# Design review: a minibinder for an XRE-family transcriptional regulator

The most distinctive residue of this site was a methionine that offered two things at once: a greasy side chain to lie against, and a backbone open to hydrogen bonds. It belonged to a transcriptional regulator with an XRE-family helix-turn-helix domain, from Micrococcaceae, and the sequence used may be one domain of that protein. Such domains typically bind DNA.

Target sequence: MGDIIAFQPKRLNSEPPLRNVFGSILKETRQKRGERLVEVAQRAAISTQYLSEIERGRKDASSEVFASVARALDMTMFDLTSQAARQLYTTQQSVSGPVCLAA

The methionine was M77. Next to it came F78, with the same double character, and around the pair lay F22, F66, A67, T81, A85, L88 and Y89, a largely nonpolar surface. Polar and charged groups edged it: E15, S63, E64, R71 and S82.

The binder was a 92-residue minibinder.

Starting design: PSKKQALTLARFYLYAVYEDDNHEKAIDPLRKILVEEYGLPEEVSSFINKLLEIKEKKEKARKEGDKAGMKEAKREYDELEEEIERAVEAKN

Its first helix did most of the work. F12 sat among the target's F22, S63, F66, M77 and T81; Y13 met F78 and T81 and hydrogen-bonded to S82; Y15 lay against S63, E64 and A67; A16 met M77 and F78. Just past that helix, D20 hydrogen-bonded to the backbone of M77 and F78. P1, Q5 and L9 covered the end near L18, A85, L88 and Y89, E19 formed a salt bridge with R71, and K25, on helix 2, rested on F78.

Both the structures and the changes in binding described here were computed; none was measured. Each mutant was compared with the template, meaning the best design up to that point.

## 1. E19V/P29A

This mutant paired E19V, on helix 1, with P29A, on helix 2. Together the substitutions were predicted to be helpful, and the mutant became the new template. In the starting design, E19 formed a salt bridge with the target's R71. V19 gave that up and made only light contact with A67 and M77. Position 29 grazed F78 both before and after. A plausible reading is that a small nonpolar side chain suited the nonpolar A67 and M77 well enough to outweigh the lost charge pair, but the two substitutions were not separated.

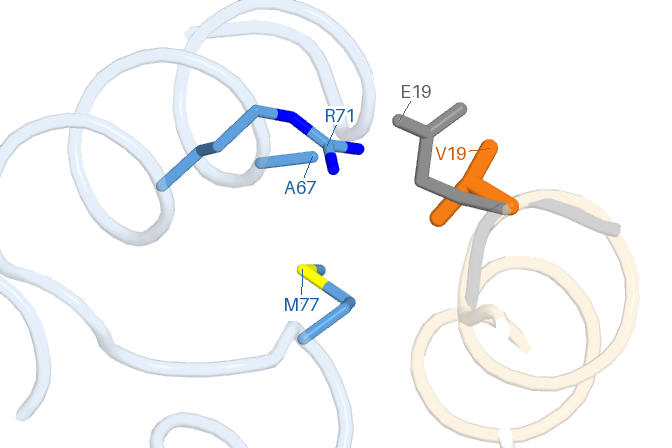
Close-up of E19V near the target's A67, R71 and M77, with the old side chain in gray, the new one in orange and the target's residues in blue. In every panel, a dashed line is a polar contact in that particular model; the text follows the consensus of the predictions, so the two can differ.

## 2. D28R/K32R

Both substitutions, D28R and K32R, fell on helix 2. They were predicted to be harmless, with no clear gain or loss, so the template stayed as it was. Neither D28 nor K32 had held a steady contact with the target. R28 found none either, while R32 reached C100 and hydrogen-bonded to the backbone of L101. Those new contacts brought no predicted benefit, perhaps because they lay at the margin of the interface.

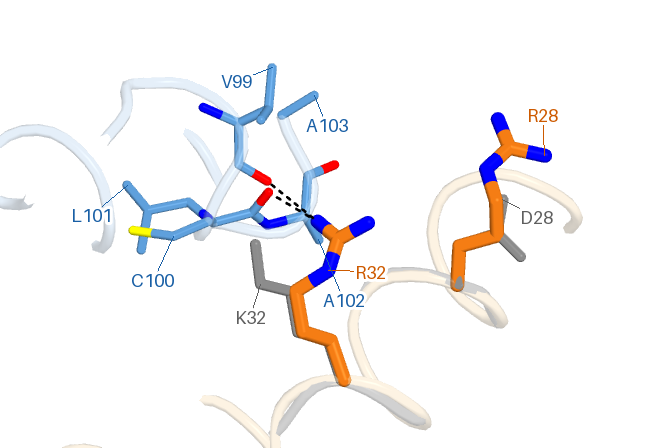
Close-up of K32R and D28R near the target's V99, C100, L101, A102 and A103, with the old binder laid onto the new pose.

## 3. F12Y/D20N

Here F12Y, in the middle of helix 1, was combined with D20N, in the loop that follows. Predicted affinity was far lower, and the template was kept. Y12 still touched all five of F12's target neighbors: F22, S63, F66, M77 and T81. The visible damage was at position 20, where D20 had lain against T76 and M77 and hydrogen-bonded to the backbone of M77 and F78. N20 held no steady contact. The binder's D21 took over hydrogen bonds to the same two backbones and N22 moved onto F78, but A16 lost M77. Losing the negative charge at position 20 may have mattered, though F12Y could have contributed.

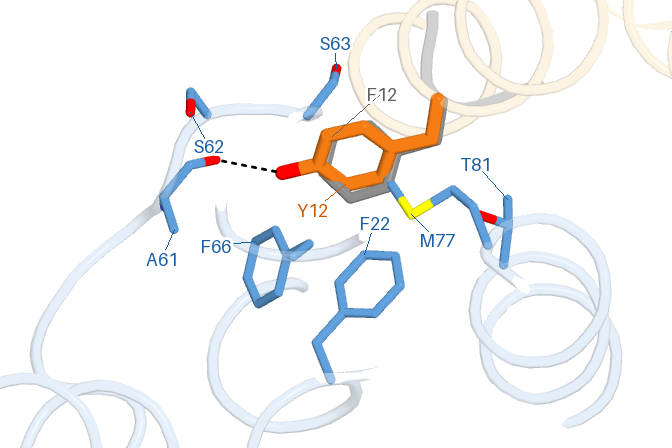
Close-up of F12Y near the target's F22, A61, S62, S63, F66, M77 and T81.

## 4. P1L/L9S

P1L changed the first residue of the binder, and L9S a residue on helix 1. The pair was predicted to be strongly harmful, so the template did not change. In the template, P1 rested on the target's Y89 and L9 on A85. The mutant's placement could not be modelled with confidence, so its own contacts cannot be described. Serine is smaller and more polar than leucine, a likely handicap beside A85, but the share owed to P1L is unknown.

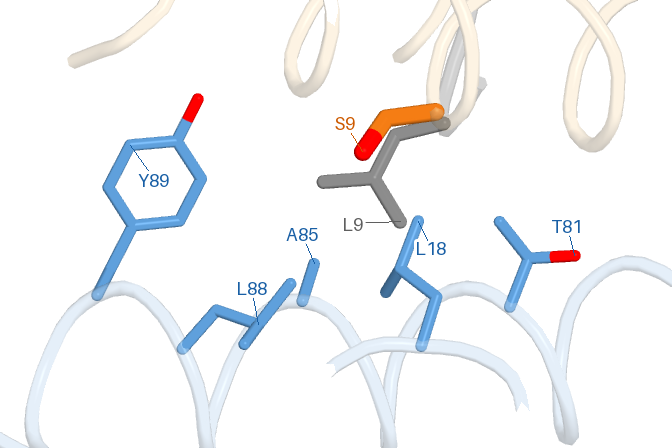
Close-up of L9S near the target's L18, T81, A85, L88 and Y89, with the variant laid onto the earlier design's pose.

## 5. F12I/K25R

This mutant carried F12I on helix 1 and K25R on helix 2. The model put its affinity far below that of the template, which was retained. F12 had sat among F22, S63, F66, M77 and T81, while K25 had lain against F78. No reliable arrangement emerged for the mutant, so there were no new contacts to compare. Isoleucine is nonpolar but lacks an aromatic ring, which may have suited the target's F22 and F66 poorly. The effect of K25R could not be told apart.

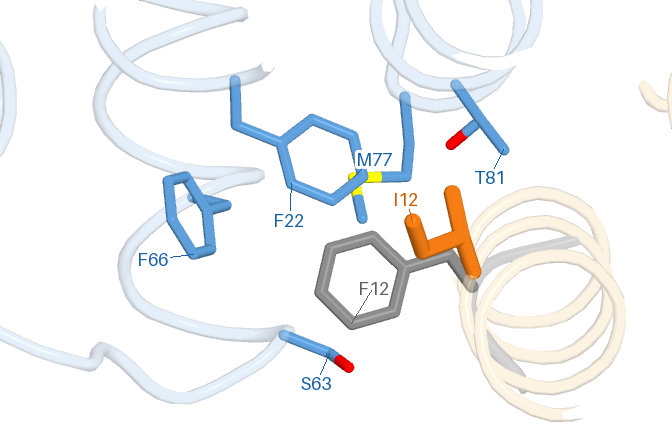
Close-up of F12I near the target's F22, S63, F66, M77 and T81, with the variant laid onto the earlier design's pose.

## 6. Q5S/L9Y

Q5S and L9Y sat one turn apart on helix 1. Their combination was predicted to be strongly harmful, and the template stood. Q5 had covered the target's L18 and L88; S5 merely brushed Q92. Y9 kept L9's contact with A85, yet the whole binder settled differently, and F12 lost S63 while Y15 lost A67. The bulk of tyrosine at position 9 may have forced that movement, but the shorter S5 changed at the same time.

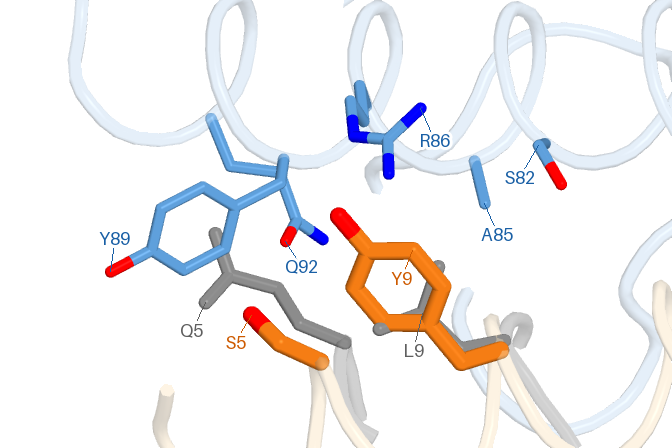
Close-up of L9Y and Q5S near the target's S82, A85, R86, Y89 and Q92, with the old binder laid onto the new pose.

## 7. F12M/A16I

F12M and A16I both altered the helix 1 face turned toward M77. Predicted affinity dropped by a large margin, leaving the template in place. M12 kept F22, F66, M77 and T81 but lost S63, and I16 still met M77 and F78, as A16 had. The binder nevertheless shifted, and D20 lost its contacts with T76 and M77, including the hydrogen bond to M77's backbone. Isoleucine's extra size at position 16 may have pushed the helix away, although F12M could also have played a part.

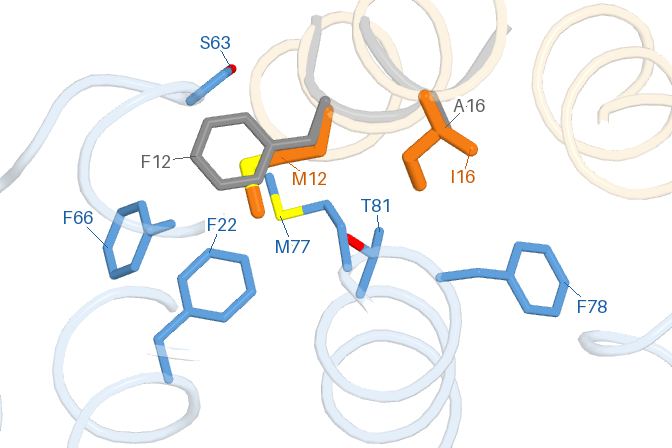
Close-up of F12M and A16I near the target's F22, S63, F66, M77, F78 and T81, with the old binder laid onto the new pose.

## 8. A16V/D20H

A16V, on helix 1, was joined by D20H, in the following loop. This too was predicted to be strongly harmful, and the template carried on unchanged. A16 had met M77 and F78, the same two target residues whose backbones D20 bound. The mutant gave no dependable model of the interface, so the contacts do not show which change did the harm. The loss of aspartate's negative charge is one reasonable suspect.

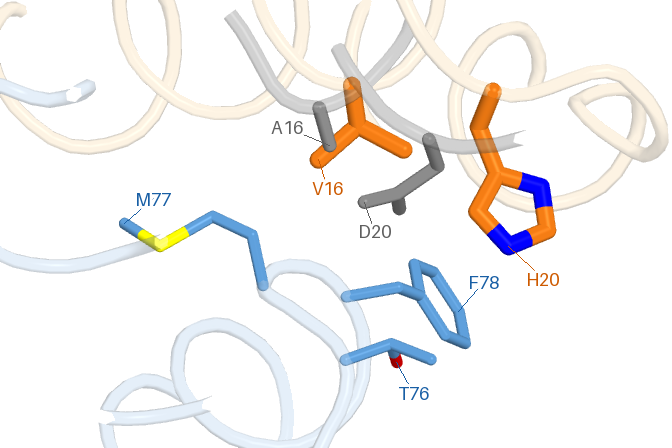
Close-up of D20H and A16V near the target's T76, M77 and F78.

## 9. P1E/D20P

P1E altered the binder's first residue, and D20P the loop after helix 1. The computed outcome was much lower affinity, so the template was not replaced. P1 lost its place against Y89, and E1 found no steady partner. P20 likewise held nothing, where D20 had touched T76 and M77 and hydrogen-bonded to the backbone of M77 and F78. The binder as a whole moved. Proline's side chain cannot form hydrogen bonds, which probably hurt at position 20, though P1E may have added to the loss.

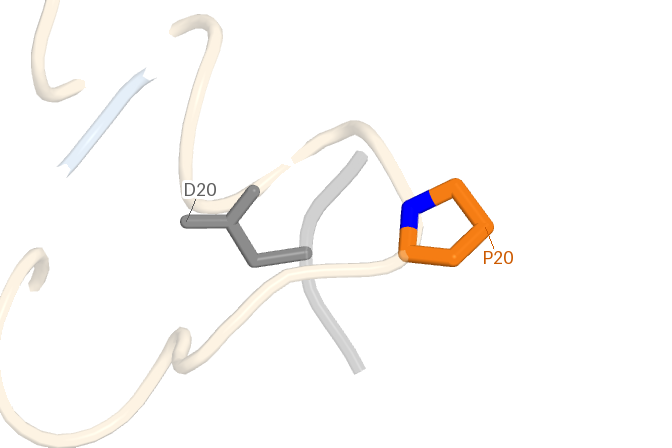
Close-up of D20P with the old binder laid onto the new pose; no target residue was close enough to be drawn.

## 10. Q5E/A16L

This mutant placed Q5E near the start of helix 1 and A16L near its end. It was predicted to be strongly harmful, and the earlier template remained. Q5 had rested on L18 and L88, and A16 on M77 and F78. With no trustworthy placement for the mutant, its contacts could not be read. Leucine is much larger than alanine and may not have fitted beside M77 and F78; a negative charge near the target's E15 would not have helped either. The two effects could not be divided.

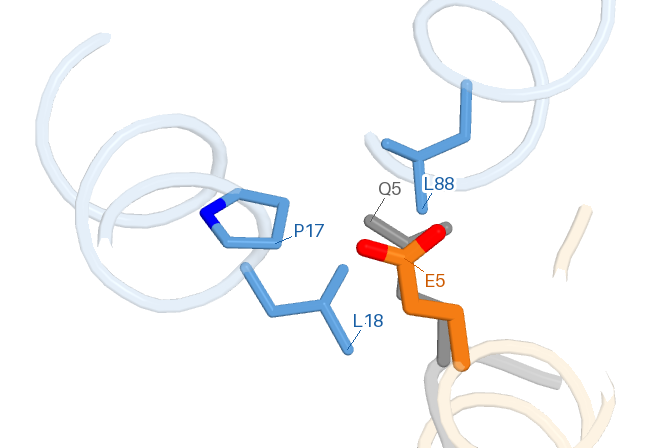
Close-up of Q5E near the target's P17, L18 and L88, with the variant laid onto the earlier design's pose.

## 11. P1L/Q5I

P1L and Q5I both changed the end of the binder that faced L88 and Y89. Predicted affinity was lower, a plain loss rather than a large one, and the template was kept. L1 only skimmed Y89, where P1 had lain firmly against it. I5 made light contact with E15, L18 and L88, in place of Q5's firmer hold on L18 and L88. Greater oil-like character did not bring closer contact here, and the contacts do not say which substitution cost more.

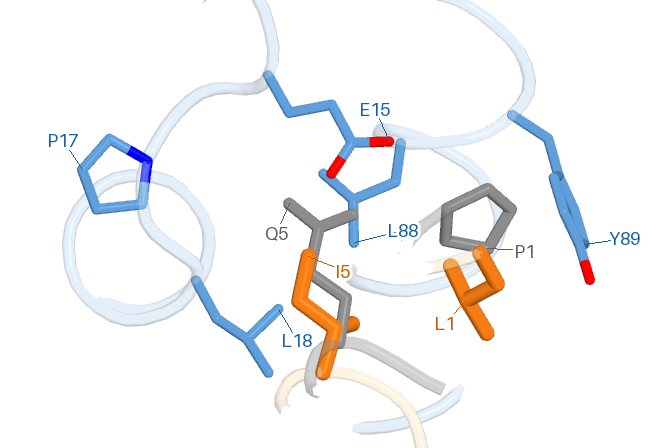
Close-up of Q5I and P1L near the target's E15, P17, L18, L88 and Y89.

## 12. Y15Q/D20V

Y15Q, on helix 1, came together with D20V, in the loop. The pair was predicted to be strongly harmful, and the template survived. Y15 had covered S63, E64 and A67, while D20 had held the backbone of M77 and F78. No confident complex could be modelled for the mutant. Valine has neither charge nor hydrogen-bonding ability in its side chain, a likely problem at position 20, but the loss of Y15's aromatic ring may have weighed as much.

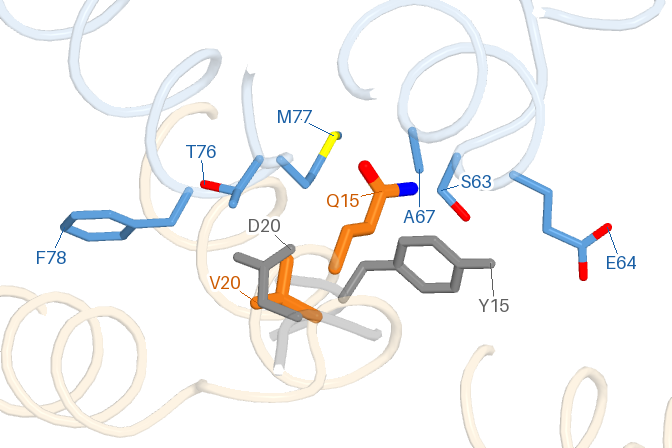
Close-up of Y15Q and D20V near the target's S63, E64, A67, T76, M77 and F78.

## 13. Q5L/A26D

Q5L sat on helix 1 and A26D on helix 2. The prediction was again a large loss, so the template was left alone. L5 met E15 and L88 but gave up L18. D26 made firmer contact with F78 than A26 had, and elsewhere F12 gained L18 and Y38 gained Y89. Against these gains, D20 lost T76 and M77, together with its hydrogen bond to M77's backbone. A charged aspartate against the aromatic F78 was probably a poor match, though the part played by Q5L remained open.

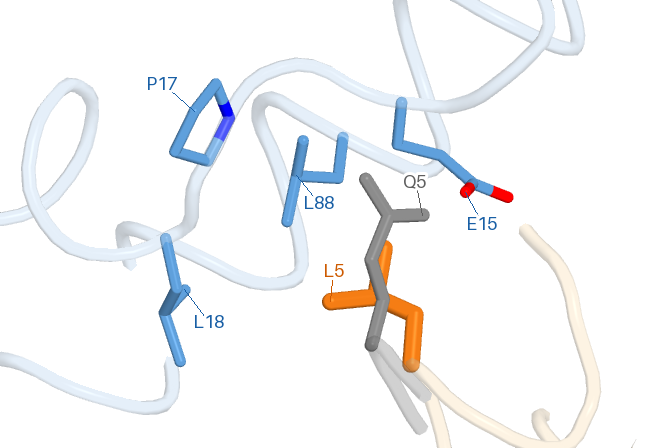
Close-up of Q5L near the target's E15, P17, L18 and L88.

## 14. F12Y/A16F

F12Y and A16F lay one turn apart on helix 1. Affinity was predicted to be far lower, and the template held its place. F12 had filled the space among F22, S63, F66, M77 and T81, and A16 had sat close to M77 and F78. The mutant had no dependable placement, so nothing can be said of its new contacts. Phenylalanine is far bulkier than alanine, and crowding at position 16 is a fair inference, with F12Y a possible contributor.

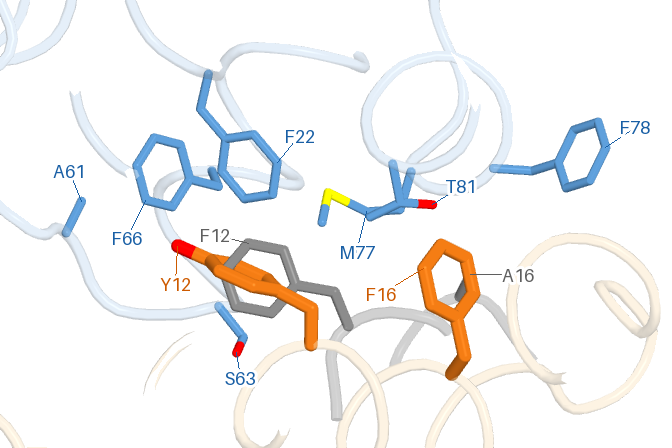
Close-up of F12Y and A16F near the target's F22, A61, S63, F66, M77, F78 and T81.

## 15. F12H/Y13F

F12H and Y13F were neighbors on helix 1. Together they were predicted to be helpful, and this mutant became the new template. H12 kept all of F12's target contacts, with F22, S63, F66, M77 and T81, and added a hydrogen bond to S63. F13 lost Y13's hydrogen bond to S82 but lay against S82 as well as F78 and T81. Histidine is aromatic and polar, which may have let it serve the phenylalanines and S63 together. The benefit belonged to the pair, since neither substitution was tried alone.

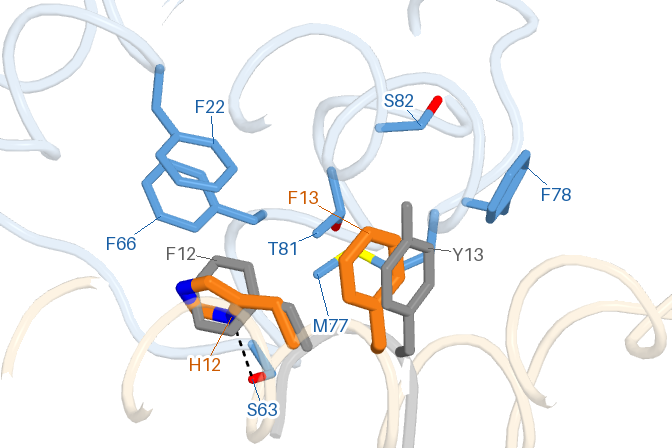
Close-up of F12H and Y13F near the target's F22, S63, F66, M77, F78, T81 and S82.

## 16. D20F/E37A

D20F returned to the loop after helix 1, and E37A changed helix 2. Relative to the new template, predicted affinity was far lower, and the mutant was not carried forward. D20 had touched M77 and hydrogen-bonded to the backbone of M77 and F78; F20 rested on T76 instead. E37 had only grazed Y89, and A37 made no steady contact. Phenylalanine's side chain could not replace aspartate's hydrogen bonds, which is the likelier source of the loss, given how little E37 had touched.

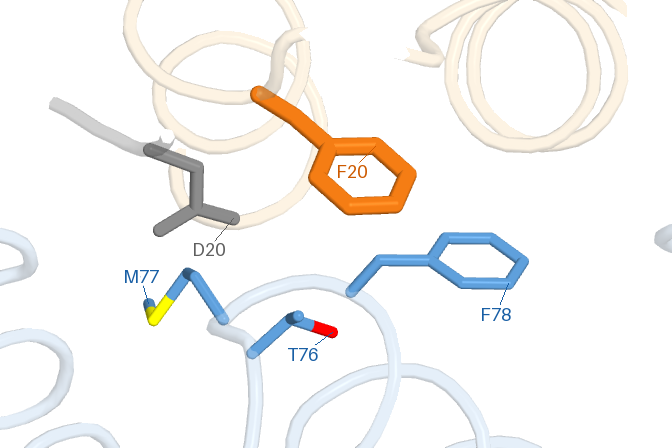
Close-up of D20F near the target's T76, M77 and F78.

## 17. K25G/K32R

K25G and K32R both fell on helix 2. They were predicted to be harmless, and with no improvement to carry forward, the template stayed. K25 had lain against F78, which G25 scarcely reached. K32 had brushed L101, and R32 held nothing steadily. Evidently neither lysine's contact counted for much in the prediction, perhaps because both were peripheral.

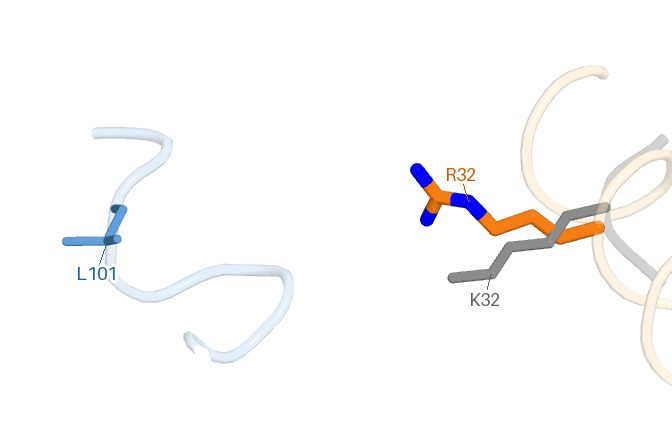
Close-up of K32R near the target's L101.

## 18. Q5T/K25G

Q5T, on helix 1, was tested with K25G, on helix 2. Predicted affinity was essentially unchanged, so the template was not updated. Q5 had hydrogen-bonded to the backbone of P16 and rested on L88; T5 lost both but hydrogen-bonded to E15. G25 again made only faint contact with F78. Threonine's small polar side chain may have been adequate because it found a polar partner of its own.

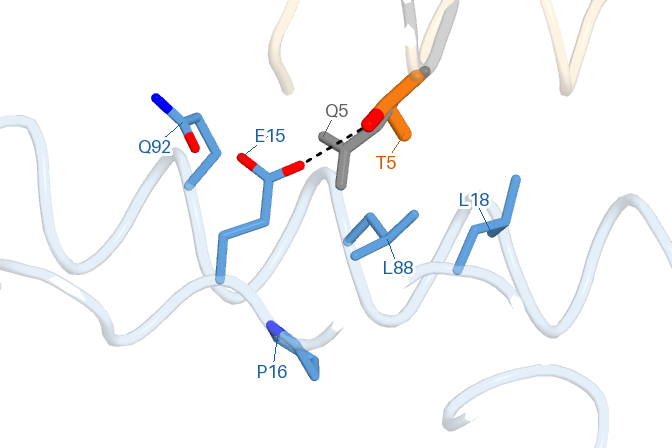
Close-up of Q5T near the target's E15, P16, L18, L88 and Q92.

## 19. D20T/K25R

D20T, in the loop, was paired with K25R, on helix 2. The result was predicted to be strongly harmful, and the template was retained. T20 and R25 both lacked steady contacts, so the hydrogen bonds to the backbone of M77 and F78 and the contact of K25 with F78 were gone. The binder shifted: S2 hydrogen-bonded to E15 through its own backbone, and Q5 reached P17 and the backbone of L18, while H12 lost T81. Threonine is polar but uncharged, and that may have been too little at position 20; K25R could have added to the harm.

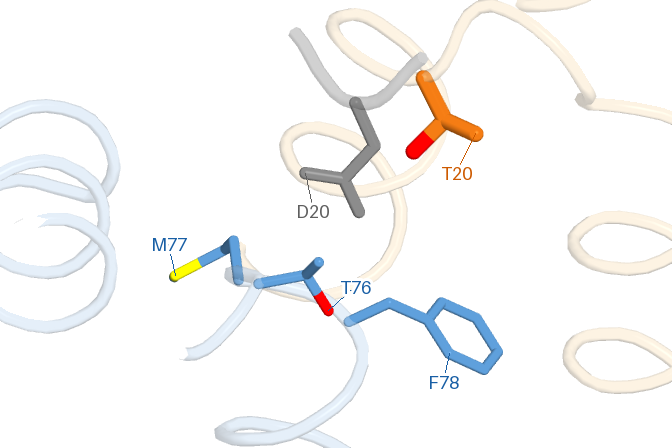
Close-up of D20T near the target's T76, M77 and F78.

## The best design and what this target wanted

The best design was the mutant from the fifteenth trial, which carried F12H, Y13F, E19V and P29A relative to the start. It was predicted to bind better than the starting design, with a confidently modelled interface.

Final design: PSKKQALTLARHFLYAVYVDDNHEKAIDALRKILVEEYGLPEEVSSFINKLLEIKEKKEKARKEGDKAGMKEAKREYDELEEEIERAVEAKN

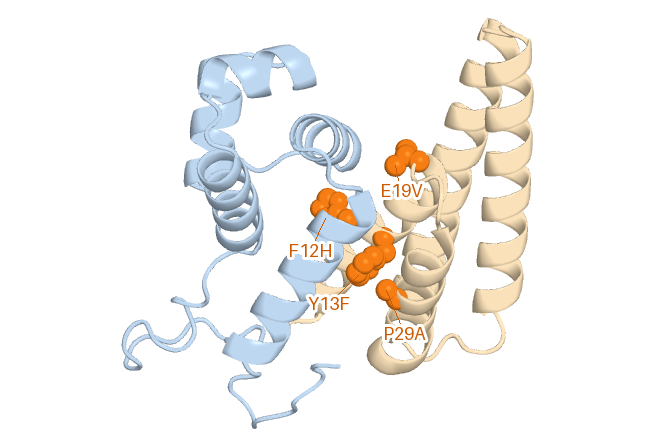
The whole final complex, with the target in pale blue, the binder in pale orange, and the side chains that differ from the start as orange spheres.

The predictions favored a binder built around helix 1 and the loop just after it. The firmest lesson was to keep aspartate at position 20, facing the backbone of M77 and F78. Asparagine, histidine, proline, valine, phenylalanine and threonine all came with large predicted losses. Each had a companion substitution, but the pattern held throughout, and none of the six kept the acid's negative charge.

Position 16 favored alanine. Valine, isoleucine, leucine and phenylalanine, all larger, appeared only in strongly harmful pairs, so bulk against M77 and F78 was best avoided. Position 12, among F22, S63, F66, M77 and T81, favored an aromatic side chain that could also bond to S63. Histidine did this in a helpful pair; tyrosine, isoleucine and methionine appeared only in strongly harmful ones. Phenylalanine at position 13 was part of the same helpful pair, so its own worth was unsettled.

Toward L18, A85, L88 and Y89, the predictions favored leucine at position 9 and proline at position 1, though every alternative was tested in company. Position 5 accepted threonine, while serine, glutamate, isoleucine and leucine all came in losing pairs. Tyrosine at position 15, over S63, E64 and A67, was worth keeping, on the strength of a single confounded test. Valine at position 19, near A67 and M77, came with a predicted gain shared with P29A.

Helix 2 offered more freedom. Glycine at position 25 and arginine at position 32 were each predicted to be harmless twice, although glycine can loosen a helix. Arginine at position 25 appeared only beside risky changes at positions 12 and 20, so its own effect stayed unknown. For the next round, the predictions favored leaving D20 and A16 alone, keeping H12, and testing the paired substitutions one at a time.